How can a small helical binder grip a site made mostly of loops? This site, on a DUF411 domain-containing protein from Gammaproteobacteria, mixes sulfur-containing side chains with small polar residues, charged groups and exposed backbone. Covering it means displacing water, which is favorable over nonpolar atoms but costly wherever a polar group is left without a partner.

Target sequence: MKIVKSFLAAGLLAINAGVSAEEAAEITVYRSPTCSCCEKWLAHLQQDKFTVKDIVIGDIQAIKAKYGVTAELASCHTAIINGYVIEGHVPAGDIRTLLKSKPKVVGIAVPGMPAGTPGMEMGTKKEAYDVVSFDAQHRVQVFNSYQGSQ

Starting minibinder, 67 residues: GIEEELYKKVKKAKPDDQQMFLMFLYKVFIEDNASEKTKRRFKKAFREAAKKSPMVRAEFKRVFGKQ

Predicted starting complex, target first:
Amino acid sequence: MKIVKSFLAAGLLAINAGVSAEEAAEITVYRSPTCSCCEKWLAHLQQDKFTVKDIVIGDIQAIKAKYGVTAELASCHTAIINGYVIEGHVPAGDIRTLLKSKPKVVGIAVPGMPAGTPGMEMGTKKEAYDVVSFDAQHRVQVFNSYQGSQ
Amino acid sequence: GIEEELYKKVKKAKPDDQQMFLMFLYKVFIEDNASEKTKRRFKKAFREAAKKSPMVRAEFKRVFGKQ
């Protein structure tokens, strides 16, 4: 609700209620039928209020090629949001940071499926991992880092 | 047993499924729980798969290059 009065009677709360929740982007997720851990990652996104469009396909490799995901960055699923590629079990917070900062990259990735990423929770087992960004020239930079458990 | 059934599935699988088995099933069922003999047997099967698929090769390096 965007009304003039919201600027002033702020306490009114209606609250900023970011009416734009559904304007928060729809994330389209391509995944193979054999990956059950992808479903847990989708749930993680939904808990963070993303709208998820789940597309199960047999040729995930064609999608990765189309969107510039190299073998070195590859995971089990590939997602698209607002023109950005999201490869693998990327935490929802990092997707939010990406969408807010809007860097000039193709996307971000968590290569493989490290234990402890969203959808790969394995008790107390946590691998250290990076979320990396990648660009059209295949340059890779650390976007965020997570420590593992000893 | 279940290890032998998994092994047969890995050997017969298409490269996309072999990548998924290495990314997930190996880590969940084999890596922390199987004998060293069984782990070597699976590593050999995945090494053969890596010869045929860049995606499996990248995952092979991630899983076994740390070990």

Every structure and every effect on binding described here comes from computation, and none from measurement.

At the start, the binder's helix 2 lays M20, M23, F24 and V28 across a patch that includes target C35, C37, C76, M113, M120 and M122. Binder K27 and K66 form salt bridges with target E127, as binder E31 and D32 do with target K125. From helix 4, binder M55, A58 and R62 meet the region around target E72 and A74. Each design is built on the best so far, the incumbent, and compared with it.

## Design 1: Two hydroxyls

What follows from F21→Y + F24→Y, which adds a hydroxyl to two rings on helix 2?

Prediction: The design binds better and becomes the incumbent. Binder Y24 rests on target C37, M113 and M120 just as phenylalanine does, and position 21 has no steady contact with either ring. Binder D17 and M20 gain packing against target T34. These small changes do not clearly explain the gain, and neither substitution can be credited alone.

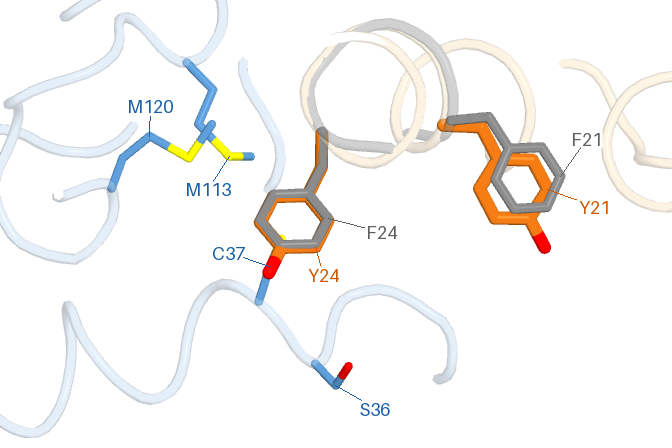
F21→Y + F24→Y near target S36, C37, M113 and M120, with old side chains gray, new ones orange and target residues blue. Here and below, any dashes link polar atoms that lie close in one sampled model; a bond that most other predictions lack is treated as absent in the text.

## Design 2: Serine at 17

How does D17→S, a smaller and neutral residue on helix 2, compare?

Prediction: Binding is stronger, and S17 is carried forward. The aspartate hydrogen-bonds to target T34, whereas serine sits against target C76 in a shifted pose. Binder Q18 now reaches target T34, binder Y21 reaches target C37, and binder D16 no longer lies near the like-charged target D59. The benefit may come from this resettling as a whole.

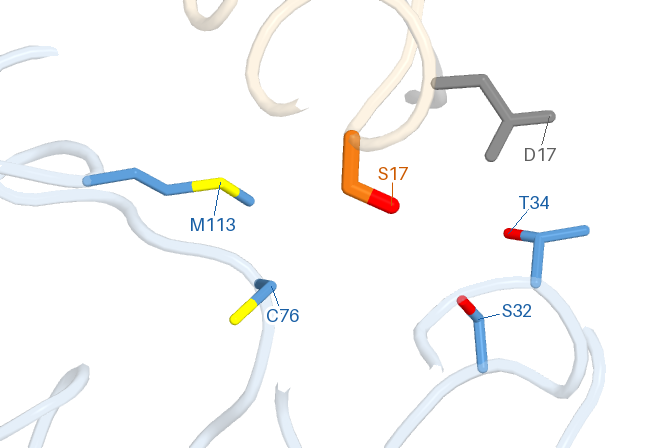
D17→S near target S32, T34, C76 and M113, with the old binder laid onto the new pose.

## Design 3: Valine at 55

What does M55→V do on helix 4?

Prediction: The design binds far more weakly, so M55 stays. Methionine stretches across target Q61, K64 and A74, while the valine design has no reliable placement on the target. A short, branched side chain plausibly lacks the reach, and valine also suits helices less well.

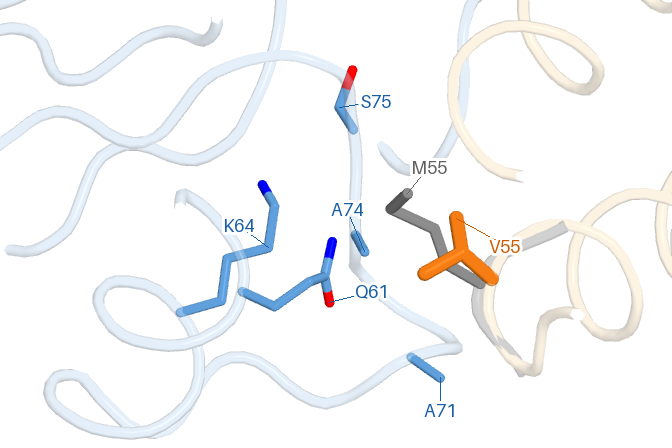
M55→V laid onto the earlier pose, near target Q61, K64, A71, A74 and S75.

## Design 4: Isoleucine at 18

Does exchanging an amide for a hydrocarbon on helix 2, Q18→I, matter?

Prediction: This is a large loss, and the incumbent stands. Both side chains touch target T34, and the only contact lost is the packing of binder K27 against target E127. Glutamine may suit this polar neighbor better, but the contacts leave the size of the loss unexplained.

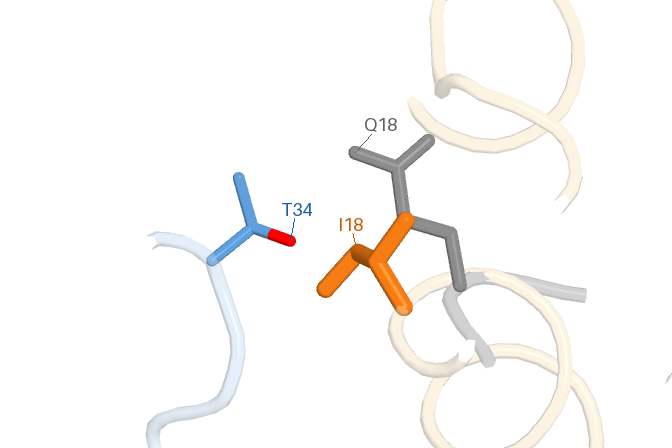
Q18→I beside target T34.

## Design 5: Lysine at 24

What happens when Y24→K replaces a helix 2 ring with a flexible cation?

Prediction: Binding is much weaker, so tyrosine remains. In the incumbent's pose, binder Y24 lies against target A115, M120 and M122 and hydrogen-bonds to the backbone of both methionines. Lysine yields no dependable complex, probably because it gives up the ring's broad surface and brings a charge among nonpolar groups.

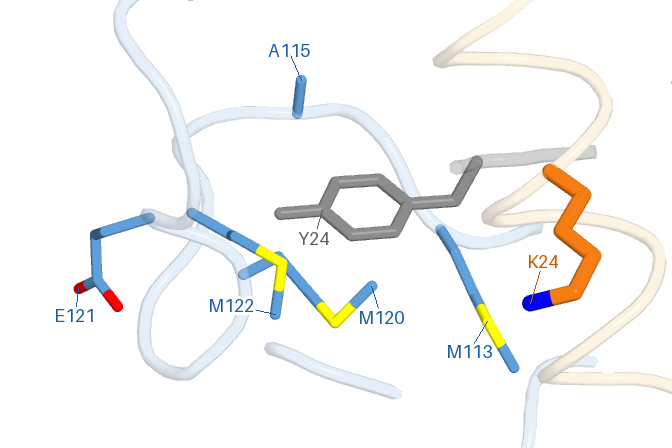
Y24→K laid onto the earlier pose, near target M113, A115, M120, E121 and M122.

## Design 6: Lysine at 48

What is the effect of E48→K, a charge reversal on helix 3?

Prediction: The substitution is helpful and joins the incumbent. Neither residue touches the target steadily, although binder L25 gains a contact with target M122. An indirect effect on the binder's fold or overall charge is possible, but the contacts establish no cause.

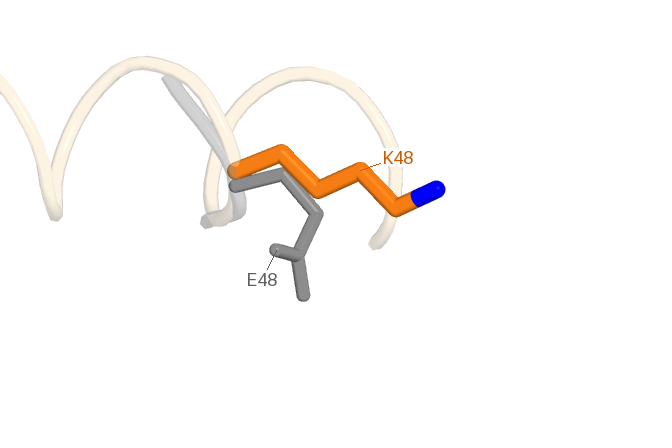
E48→K, with no target residue close enough to draw.

## Design 7: Leucine at 59

How does helix 4 respond to E59→L, which trades an acid for a nonpolar side chain?

Prediction: The design binds far worse and is set aside. Binder E59 lies against target G112, and with leucine the model finds no trustworthy arrangement. Glycine leaves its polar backbone accessible, which may make glutamate the more suitable neighbor.

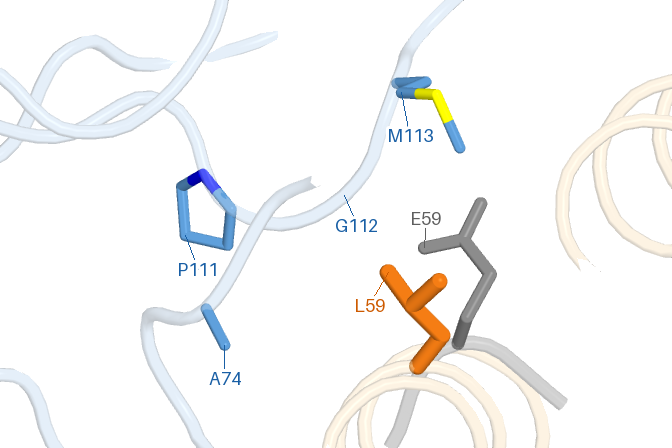
E59→L near target A74, P111, G112 and M113.

## Design 8: Aspartate at 15

What comes of P15→D, in the loop leading into helix 2?

Prediction: The design binds more tightly and takes over as incumbent. Proline has no steady partner, but aspartate touches target T34 and hydrogen-bonds to it. A carboxylate is a good acceptor, and this bond plausibly outweighs the packing lost elsewhere, such as binder S17 against target C76.

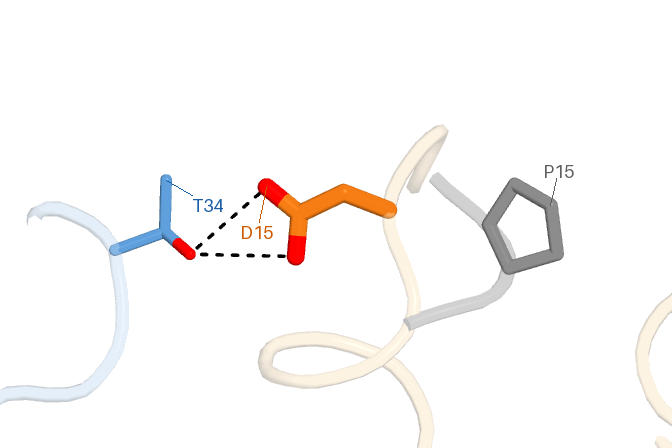
P15→D beside target T34, with the old binder laid onto the new pose.

## Design 9: Glycine at 21

What if Y21→G removes a helix 2 side chain altogether?

Prediction: Binding is weaker, and Y21 is kept. Tyrosine covers target C37 and M120, whereas glycine only grazes target M113. The lost surface and glycine's tendency to loosen helices could both contribute.

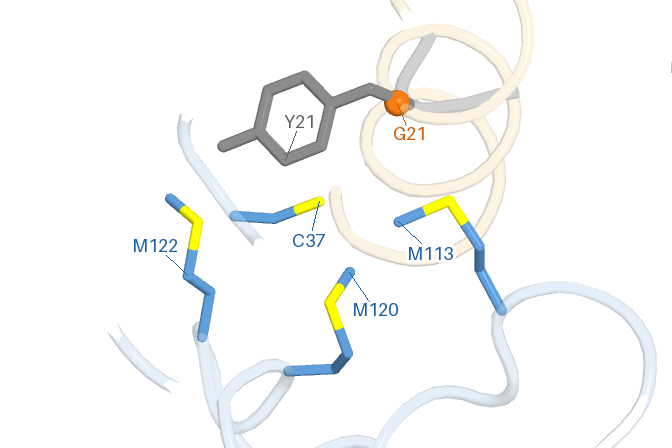
Y21→G near target C37, M113, M120 and M122.

## Design 10: Phenylalanine at 21

And what if Y21→F removes the hydroxyl at the same position?

Prediction: The substitution is harmless but offers no gain, so the incumbent stays. Either ring contacts target C37 and M120, suggesting that the hydroxyl adds little here.

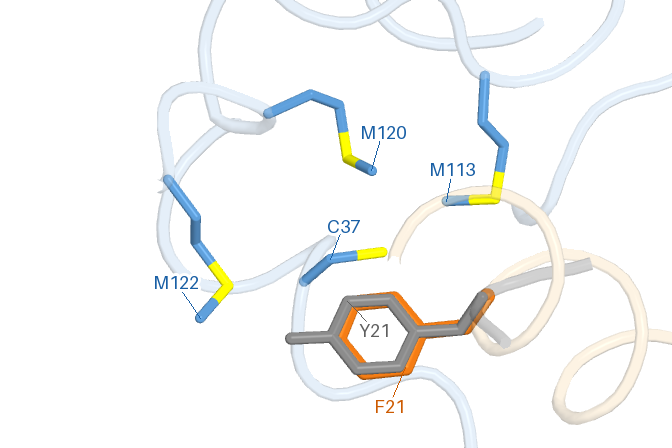
Y21→F near target C37, M113, M120 and M122.

## Design 11: Loop charges

How does E31→R + D32→N, replacing two acids in the loop after helix 2, fare?

Prediction: Binding is about the same, and the pair is not adopted. Both salt bridges to target K125 disappear and binder N32 finds no steady partner, but binder R31 pairs with target E127. With opposite charges close together on the target, one pairing may compensate for the others.

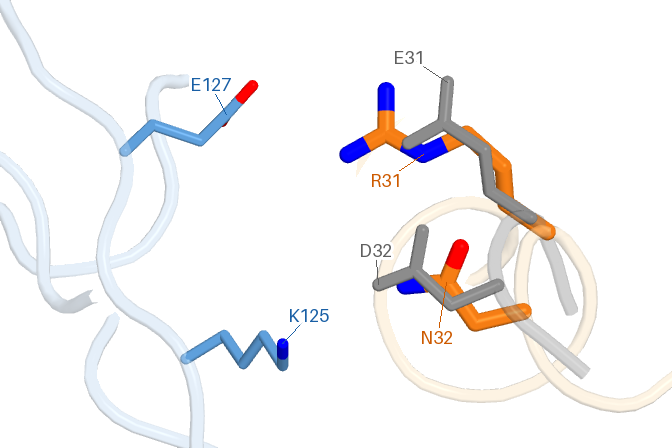
E31→R + D32→N near target K125 and E127.

## Design 12: Charges at 20 and 21

What does M20→R + Y21→D do by placing opposite charges side by side on helix 2?

Prediction: The pair is very harmful and is discarded. In the incumbent, binder M20 covers target G112 and M113, and binder Y21 covers target C37 and M120. The charged design cannot be placed reliably. Burying arginine where methionine sits may be costly, but the two substitutions are not tested separately.

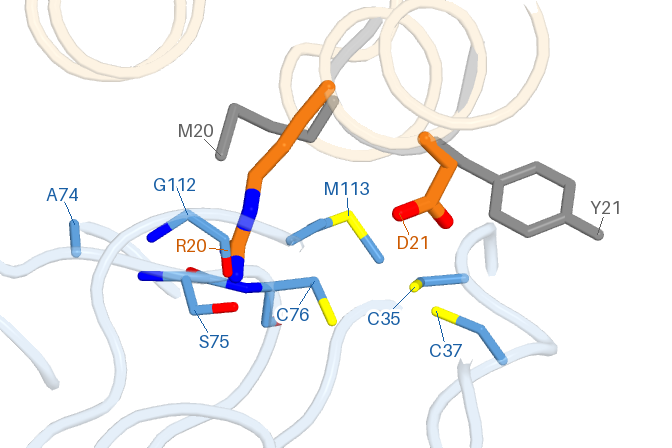
M20→R + Y21→D laid onto the earlier pose, near target C35, C37, C76, G112 and M113.

## Design 13: Longer chains at 15 and 17

How do the longer side chains of D15→E + S17→K behave at the start of helix 2?

Prediction: The result is a large loss, leaving the incumbent in place. Binder E15 keeps a hydrogen bond to target T34, and binder K17 leans on target S32, which serine only brushes. However, binder Y24 and K27 lose hydrogen bonds to the backbone of target E121 and M113, respectively. Extra bulk at this end may disturb the fit farther along the helix.

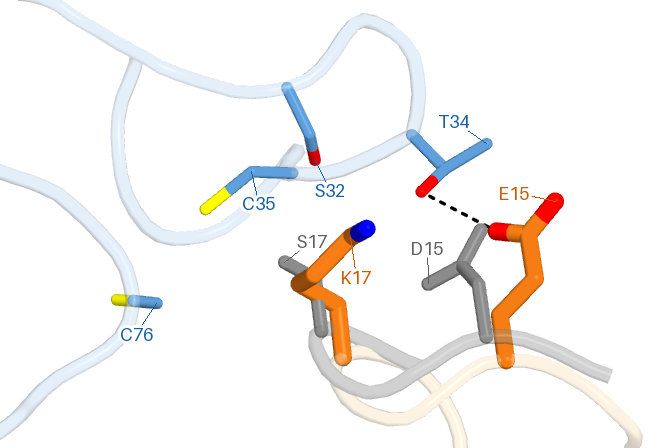
D15→E + S17→K near target S32, T34, C35 and C76.

## Design 14: Methionine at 18, aspartate at 24

What is the outcome of Q18→M + Y24→D, both on helix 2?

Prediction: The design binds much more weakly, and neither substitution is kept. No credible pose emerges to compare with the incumbent, where binder Q18 touches target T34 and binder Y24 bonds to the backbone of target M120, E121 and M122. Losing the ring is a likely cause, given design 5, though position 18 is also sensitive.

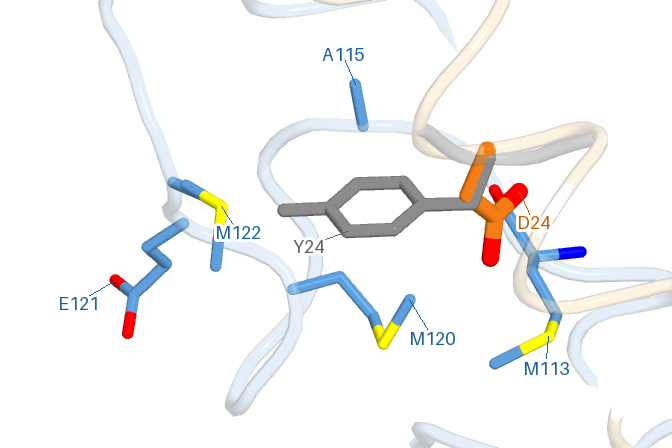
Y24→D laid onto the earlier pose, near target M113, A115, M120, E121 and M122.

## Design 15: Glutamate at 24, tryptophan at 55

What happens when Y24→E + M55→W alters helices 2 and 4 together?

Prediction: Binding is far weaker, so the incumbent holds. Binder W55 spreads over target Q61, K64, A71 and A74, where the incumbent's methionine meets target A74 and S75. Binder E24 bonds to the backbone of target A115, but gives up tyrosine's backbone bonds and sits near the negative target E127. That exchange looks unfavorable, although tryptophan may share the blame.

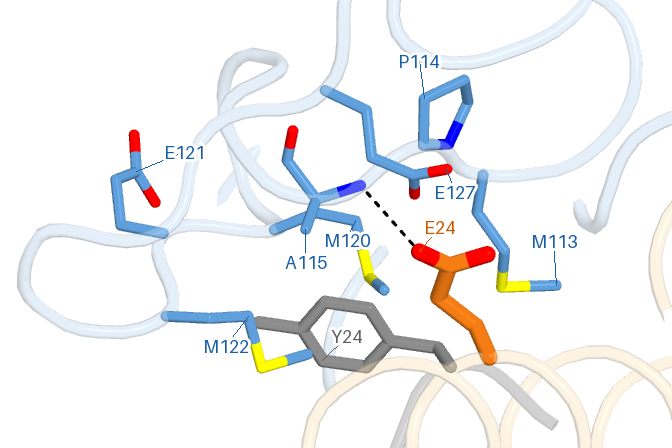
Y24→E near target M113, P114, A115, M120 and E127.

## Design 16: Glutamate at 21, alanine at 28

How does helix 2 take Y21→E + V28→A, which adds an acid and trims a nonpolar residue?

Prediction: Binding is essentially unchanged, and so is the incumbent. Binder E21 loses the ring's contact with target M120 but stays against target C37, hydrogen-bonding to its backbone and to target S36. Position 28 only skims the target either way. The new polar contacts may make up for the missing ring.

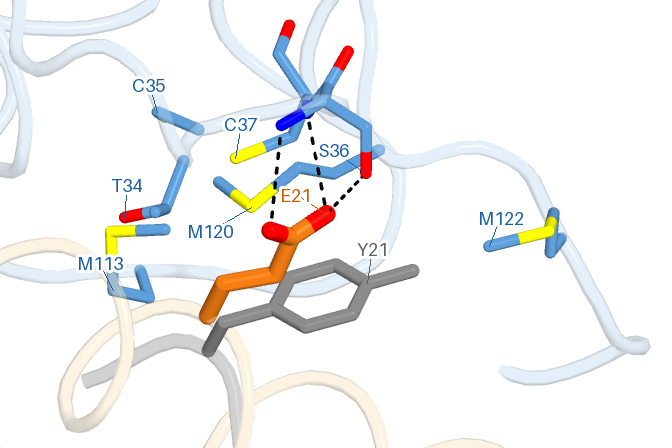
Y21→E near target S36, C37, M113 and M120.

## Design 17: Two loop positions

What results from D15→E + D32→P, with one substitution in the loop at each end of helix 2?

Prediction: The design binds much worse and is dropped. In the incumbent, binder D15 hydrogen-bonds to target T34 and binder D32 pairs with target K125, but the new complex is too uncertain to read. Proline may distort its loop, or the longer glutamate may fit poorly, as is also possible in design 13.

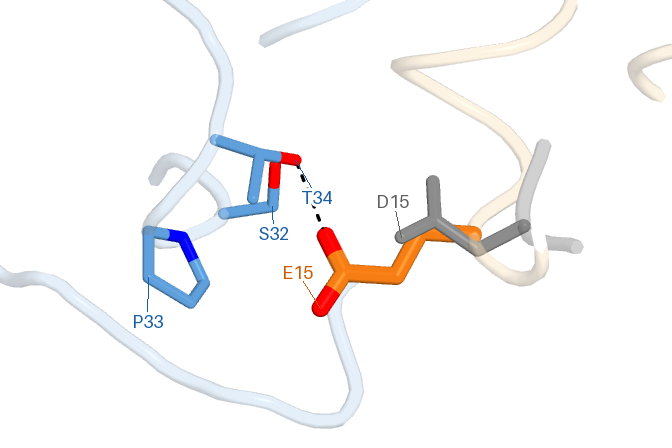
D15→E near target S32, P33 and T34.

## Design 18: Tyrosine at 29

Does a hydroxyl near the end of helix 2, F29→Y, make a difference?

Prediction: The substitution is neutral, and F29 remains. Both rings rest against target M122, and the hydroxyl picks up no new partner on the target.

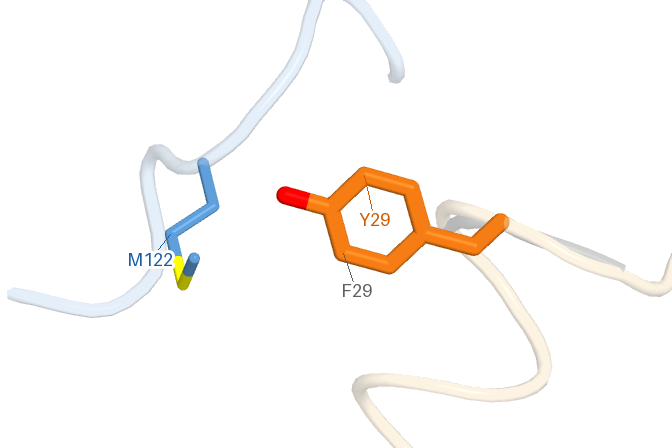
F29→Y beside target M122.

## What this target wants

The overall best is design 8, which carries P15→D + D17→S + F21→Y + F24→Y + E48→K and is predicted to bind far better than the starting binder.

Final sequence: GIEEELYKKVKKAKDDSQQMYLMYLYKVFIEDNASEKTKRRFKKAFRKAAKKSPMVRAEFKRVFGKQ

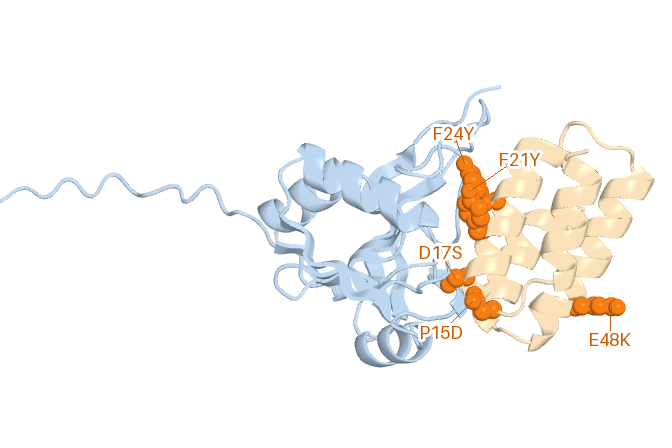
The whole final complex, with the target pale blue, the binder pale orange and side chains that differ from the start as orange spheres.

The predictions favor a helix 2 that covers the target's methionine-rich loops while satisfying their backbone. Tyrosine at binder position 24 does both, and every design with a charge there is a large predicted loss. Beside it, binder M20 and F29 supply nonpolar surface, and binder K27 links the backbone of target M113 to target E127. Binder position 21 appears to need a side chain that reaches target C37: either ring serves, as does glutamate alongside V28→A, but glycine falls short.

Around target T34, the predictions favor the binder's polar D15, S17 and Q18, and disfavor isoleucine at 18 or lengthening 15 and 17 together. On helix 4, where binder A58 and R62 meet target E72, they favor a long, flexible methionine over valine at 55 and glutamate over leucine at 59. Lysine is preferred at binder position 48, for unclear reasons. The binder's loop at 31 and 32 can pair with either target K125 or E127, while proline at 32 and arginine at 20 merit caution, each appearing only in a pair predicted to be very harmful.